# Fitting a minibinder to a FeoA-like domain

The site on this target, a ferrous iron transporter FeoA-like domain-containing protein from Candidatus Izimaplasma, posed a problem of mixed chemistry. Nonpolar side chains on its strands and helices lay among acidic and basic ones, so a binder had to cover greasy surface without leaving charges buried and unpaired. Every structure and binding effect described here was computed, and none was measured.

Target sequence: MNITDLNKFDKAVIVAFNGIGKEFRSRLMDMGIYENAHVVLLNKLSFGSLYLIEVDDIEICMRKADAIKIEVQK

Starting 88-residue minibinder: MRTFRITITDEDGNEVVGVRELDSDADSDVAVFYPPPGELPGVDAVNVVLRRGRPNLLIETTDGPRFASLDPNTSAYADEYRVVVEEL

Backbone model:
Amino acid sequence: MNITDLNKFDKAVIVAFNGIGKEFRSRLMDMGIYENAHVVLLNKLSFGSLYLIEVDDIEICMRKADAIKIEVQK
Amino acid sequence: MRTFRITITDEDGNEVVGVRELDSDADSDVAVFYPPPGELPGVDAVNVVLRRGRPNLLIETTDGPRFASLDPNTSAYADEYRVVVEEL
Repeated sequence: MNITDLNKFDKAVIVAFNGIGKEFRSRLMDMGIYENAHVVLLNKLSFGSLYLIEVDDIEICMRKADAIKIEVQK
Repeated sequence: MRTFRITITDEDGNEVVGVRELDSDADSDVAVFYPPPGELPGVDAVNVVLRRGRPNLLIETTDGPRFASLDPNTSAYADEYRVVVEEL
């Protein structure tokens, strides 16, 4: 499952990054977002095109197309 | 409703300013502005998300997204971009 499969306030663990460009992956790691990080889905915005997530007290907004690439496990 | 002025500056000194109103009573709210052509090269859109009084920016560029999360009336970096958020 990926971030887009979560419901609002669901908690999950990041297990893989699939098809993410090297620069985007590096930016996520610099912010402390990596495999085994705990994620919470805070909201789906703009008619489901934007995903607001929380990882270790950092809030990040990303497009659905990027959120699909982040594999999680409840 | 709370009103924010967002200033984004790149490494070359190009700068854009957007003013947006966001619903602070909602769980979260989003507003978007588009830099005028040539005023912030490479940036397609700036999304401002407000949750619990904290703005989060998604800066959409031709080379992928850039992120900033900051308190109002502070500044931060989103990789090569300097971001200032002021509450009006």

Each variant was built on the best design so far, the current lead, and compared with it. All swaps were in the binder.

## S28D, R51D and L58K

This variant was predicted to destabilize the complex severely and could not be placed reliably. Binder S28 had hydrogen-bonded to target N43, R51 had paired with target E59, and L58 had covered target C61 and M62. An acid facing E59 or a charge on that nonpolar patch could each have been costly.

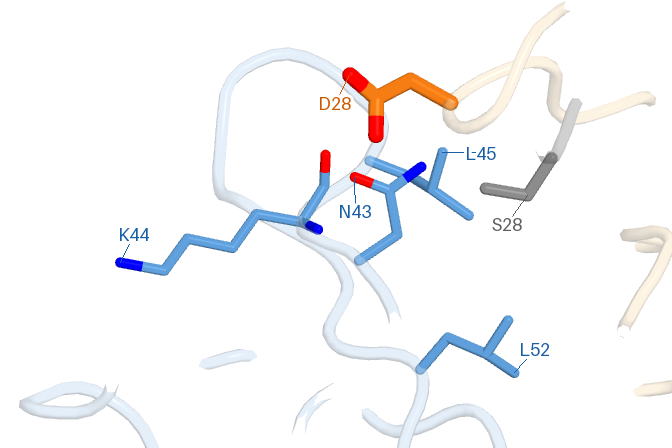
S28D laid onto the earlier pose near target N43, K44 and L45, with the old side chain gray, the new one orange and target residues blue. Only one of the repeated predictions is pictured each time, with dashes for its possible hydrogen bonds; the description keeps to bonds found in a majority of the models.

## N56A and L58I

Predicted affinity was far lower, and the binding geometry was uncertain. Alanine could not keep binder N56's hydrogen bond to target E59. Isoleucine branches nearer the backbone than leucine and may have fitted target C61 and M62 poorly.

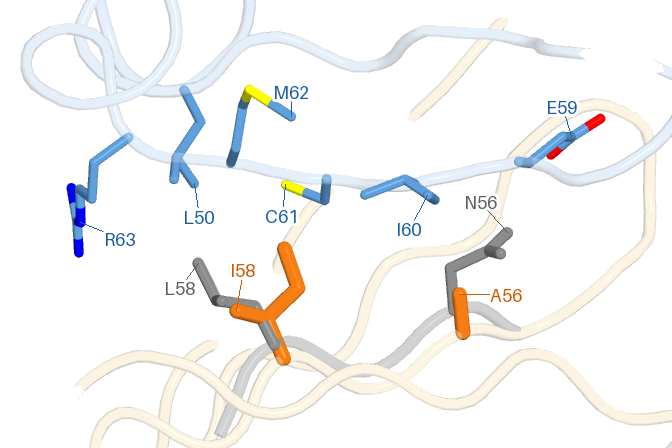
L58I and N56A laid onto the earlier pose near target E59, C61 and M62.

## F67Y and S69N

These swaps were computed to be about neutral and were not kept. Binder Y67 preserved the aromatic packing against target F24, M31 and I60. Binder N69 turned a marginal contact into a hydrogen bond with target E59's backbone, without evident net benefit.

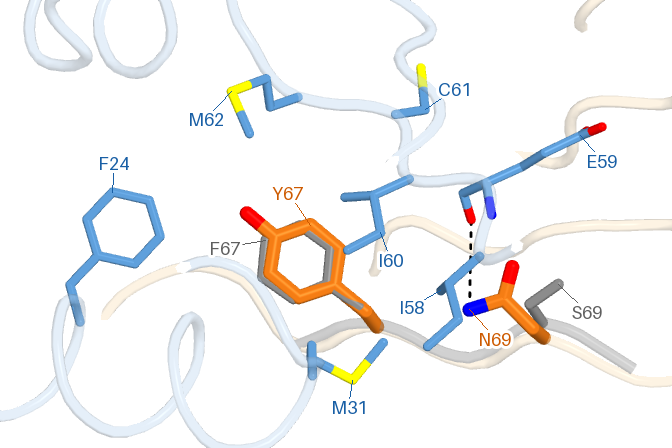
F67Y and S69N with target F24, M31, E59 and I60.

## V30L, E60M and F67W

The combination was computed to be highly unfavorable, with no dependable pose. Methionine could not supply binder E60's salt bridge to target R63. The other swaps enlarged side chains already resting on target L45 and the patch around target M31, so crowding was also possible.

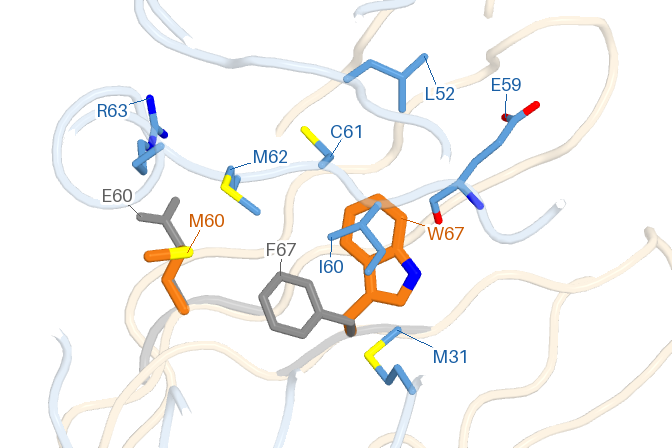
F67W and E60M laid onto the earlier pose near target M31, I60 and R63.

## V30N, R66Y and S69W

Predicted affinity fell, and the placement was doubtful. Tyrosine removed binder R66's like charge beside target R27, but asparagine put a polar group where V30 had met target L45, and tryptophan added bulk near target E59. Their effects could not be separated.

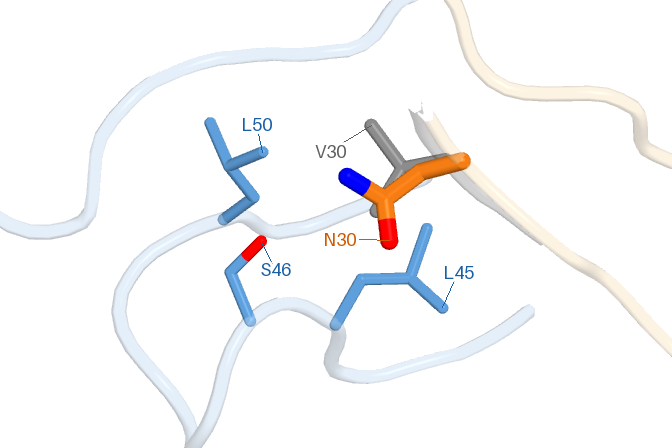
V30N laid onto the earlier pose near target L45, S46 and L50.

## R51H and P55I

This pair was predicted to stabilize the complex and became the current lead. Binder H51 gave up the salt bridge to target E59 but still lay against target L42 and L52. A compact ring may have suited those leucines better, although I55, which made no lasting contact, could have altered its strand. Binder S28 and N56 also gained packing against target N43 and L52, respectively.

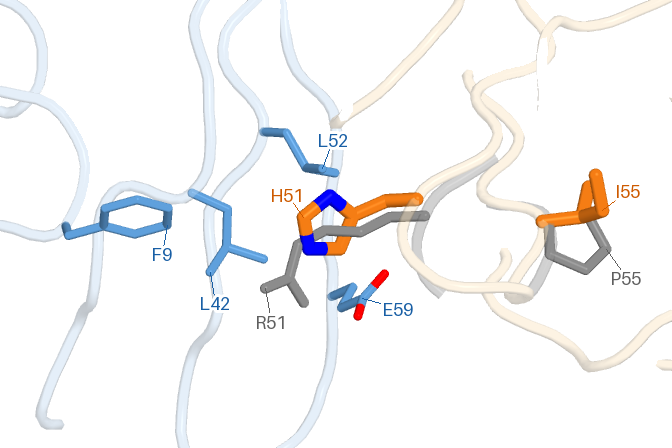
R51H and P55I with target F9, L42, L52 and E59.

## P37E and A76V

Predicted affinity rose, and both swaps were carried forward. Neither position touched the target consistently, though binder N47 newly met target L50. Valine generally suits strands better than alanine, but direct contacts did not explain the gain.

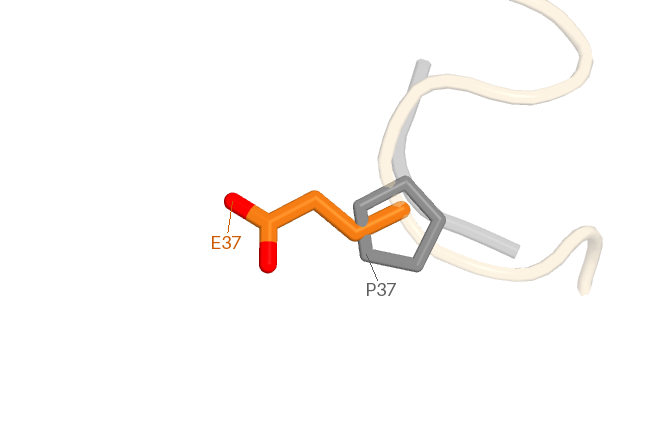
P37E, with no target residue close enough to draw.

## L58Q and D63Y

These swaps were computed to be strongly unfavorable. Binder Q58 lay against target C61 and R63, having lost leucine's contact with M62. Binder position 63 only grazed target E23 before and after, so the polar amide on a nonpolar patch was the likelier cause.

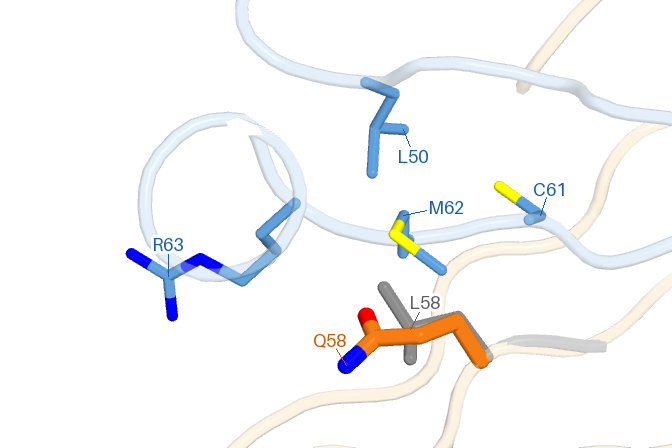
L58Q with target L50, C61, M62 and R63.

## E60I and F67Y

Predicted affinity dropped sharply, and no trustworthy pose emerged. Tyrosine at binder position 67 had been tolerated alongside S69N, which pointed toward the loss of binder E60's salt bridge with target R63.

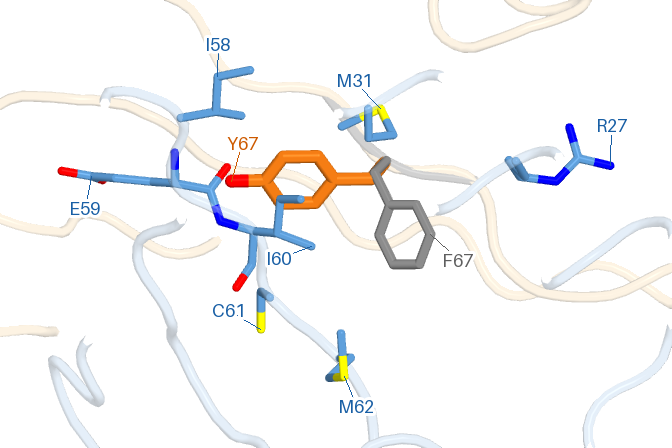
F67Y laid onto the earlier pose near target M31, I60, C61 and M62.

## G18A, F33N and D71P

Predicted affinity was essentially unchanged, so the current lead stayed. None of these positions engaged the target steadily. Binder V30 lost contact with target L45, and V49 with target L52, suggesting some slack in that packing.

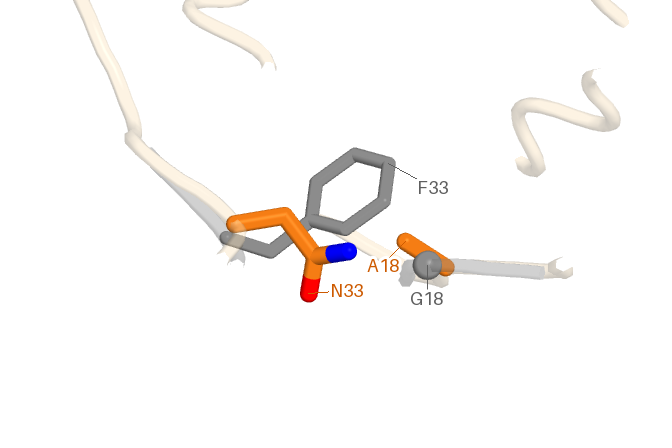
G18A and F33N, with no target residue close enough to draw.

## S28Q and E60L

The pair was predicted to destabilize the complex greatly, leaving its arrangement unresolved. Binder S28 had nestled against target N43 and L45, where glutamine may have been too long. Leucine at binder position 60 again offered target R63 no countercharge.

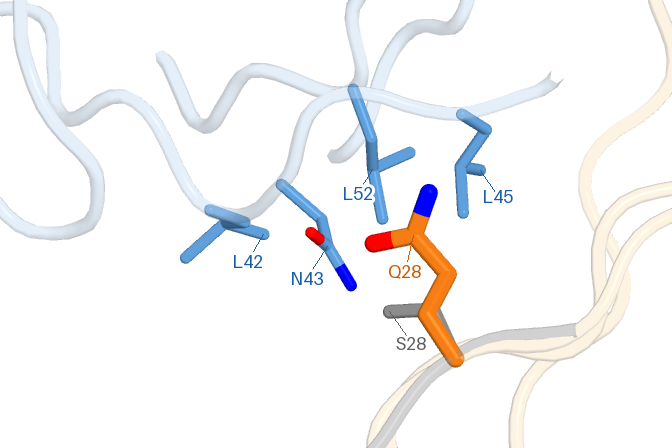
S28Q laid onto the earlier pose near target L42, N43 and L45.

## E15S, S28E and R54Q

This variant was computed to be unfavorable. Binder E28 lost serine's hydrogen bond to target N43 and merely brushed target K44, L45 and S46. Binder position 15 stayed out of contact, and 54 remained marginal. A new hydrogen bond from binder H51 to target E59 apparently did not compensate.

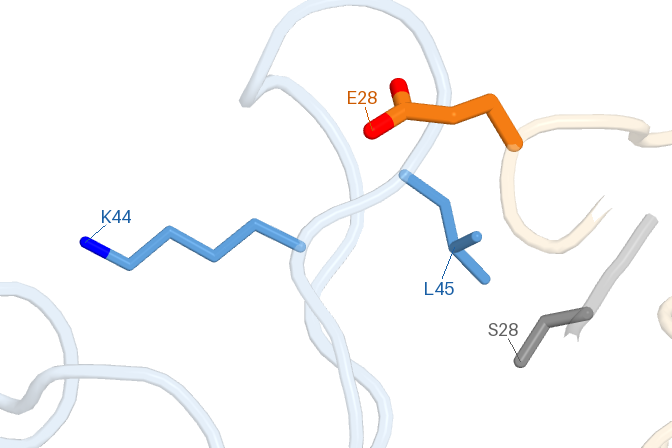
S28E near target K44 and L45, with the old binder laid onto the new pose.

## S28E and D44K

Predicted affinity was again lower. Binder E28 once more left target N43, while K44 in the binder made no stable contact. Hydrogen bonds formed elsewhere, but binder V49 lost target L52 and C61. Two setbacks with different accompanying swaps implicated S28E.

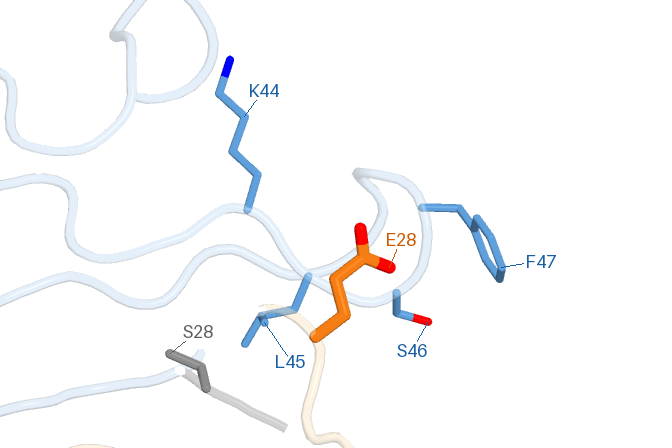
S28E near target K44, L45, S46 and F47, with the old binder laid onto the new pose.

## N56D, E60A and F67Y

The set was computed to be very unfavorable and gave no credible pose. Aspartate introduced a negative charge where binder N56 had bonded to target E59, and alanine removed the partner of target R63. Either seemed a likelier cause than the previously tolerated tyrosine.

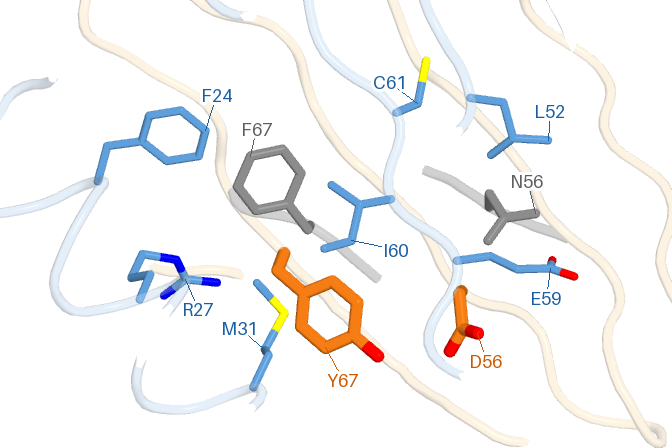
F67Y and N56D with target F24, M31, L52 and E59.

## S28N and F67E

Predicted affinity was much lower, with the binder's position in doubt. Binder F67 had covered target F24, M31, I60, C61 and M62, a surface where burying a carboxylate would probably be expensive. Replacing binder S28 may also have disturbed the bond to target N43.

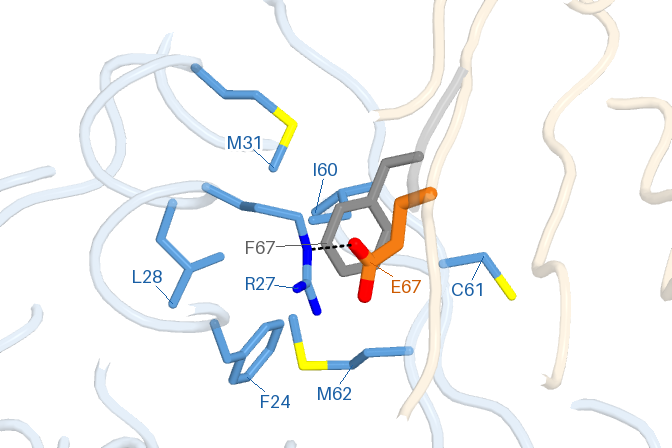
F67E with target F24, L28, M31, I60 and M62.

## V30N and D79Q

These swaps were predicted to destabilize the complex. Binder N30 stayed against target L45 and added a hydrogen bond to target S46. Binder Q79 exchanged a salt bridge with target R27 for a neutral hydrogen bond. The new bonds may not have repaid the lost charge pairing and nonpolar cover.

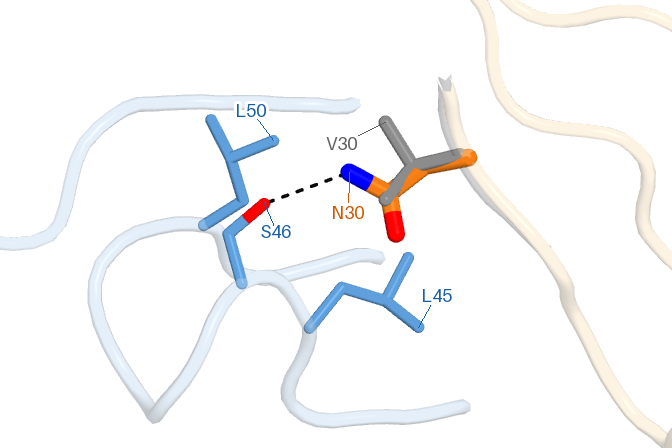
V30N with target L45, S46 and L50.

## R66E and D79E

The double swap was computed to be unfavorable. Binder E66 replaced a like-charge encounter with a salt bridge to target R27, but the longer E79 lost its own bridge to R27 and approached the acidic target D30. The salt bridge had merely moved, and the new repulsion may have tipped the balance.

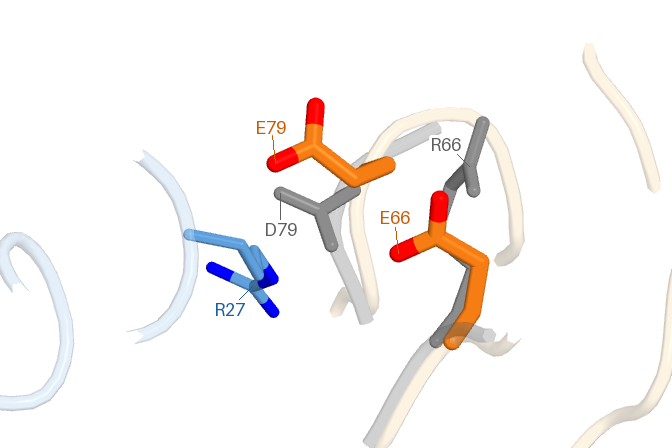
D79E and R66E with target R27.

## R54Q, N56A and T74S

Predicted affinity was higher, and this variant became the current lead. Binder A56 gave up its hydrogen bond to target E59 and its contact with target L52. Yet it still lay against E59, as binder Q54 and H51 now did, and binder S69 bonded to that residue's backbone. Binder S74 made no regular contact, and S28 lost some packing.

A smaller residue at 56 may have let its neighbors close around E59, though no swap was isolated. The result also cast suspicion on L58I in the earlier N56A variant.

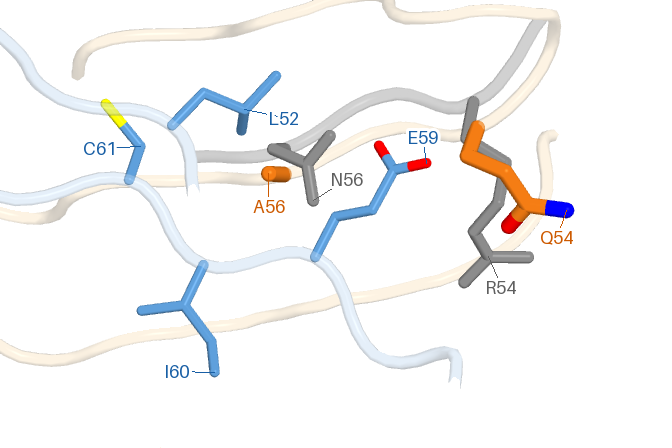
N56A and R54Q with target L52, E59, I60 and C61.

## The final design

That variant was the best overall, with a confidently modelled interface and far higher predicted affinity than the start. It carried P37E, R51H, R54Q, P55I, N56A, A76V and T74S.

Final sequence: MRTFRITITDEDGNEVVGVRELDSDADSDVAVFYPPEGELPGVDAVNVVLHRGQIALLIETTDGPRFASLDPNSSVYADEYRVVVEEL

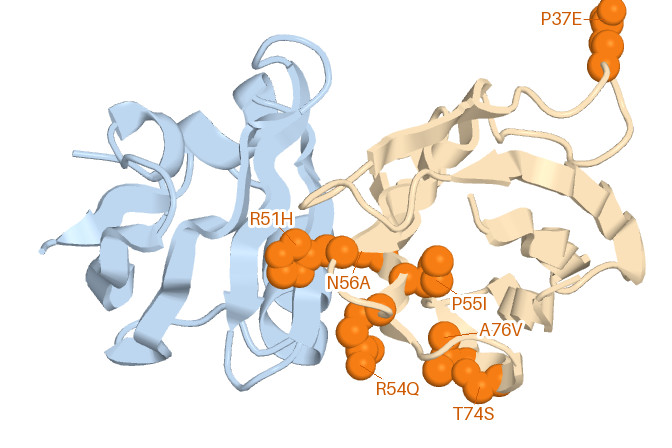
The whole final complex, with the target pale blue, the binder pale orange and side chains that differ from the start as orange spheres.

## What this target wanted

The predictions favored a nonpolar center: an aromatic at binder position 67, phenylalanine or possibly tyrosine, over target F24, M31 and I60, and leucine at 58 over target C61 and M62. Binder V30 and V49 extended this cover to target L45 and L52.

Around that center, they favored glutamate at binder position 60 for target R63, aspartate at 79 for target R27, and a small serine at 28 for target N43. Near target E59, binder H51, Q54 and A56 formed a favorable arrangement without a salt bridge.

The changes to avoid, all inferred from combined swaps, were polar or charged groups at binder position 58, an acid at 67, larger residues at 28, loss of the acid at 60, and new acids facing target E59. An added hydrogen bond or salt bridge was not by itself a sign of higher predicted affinity.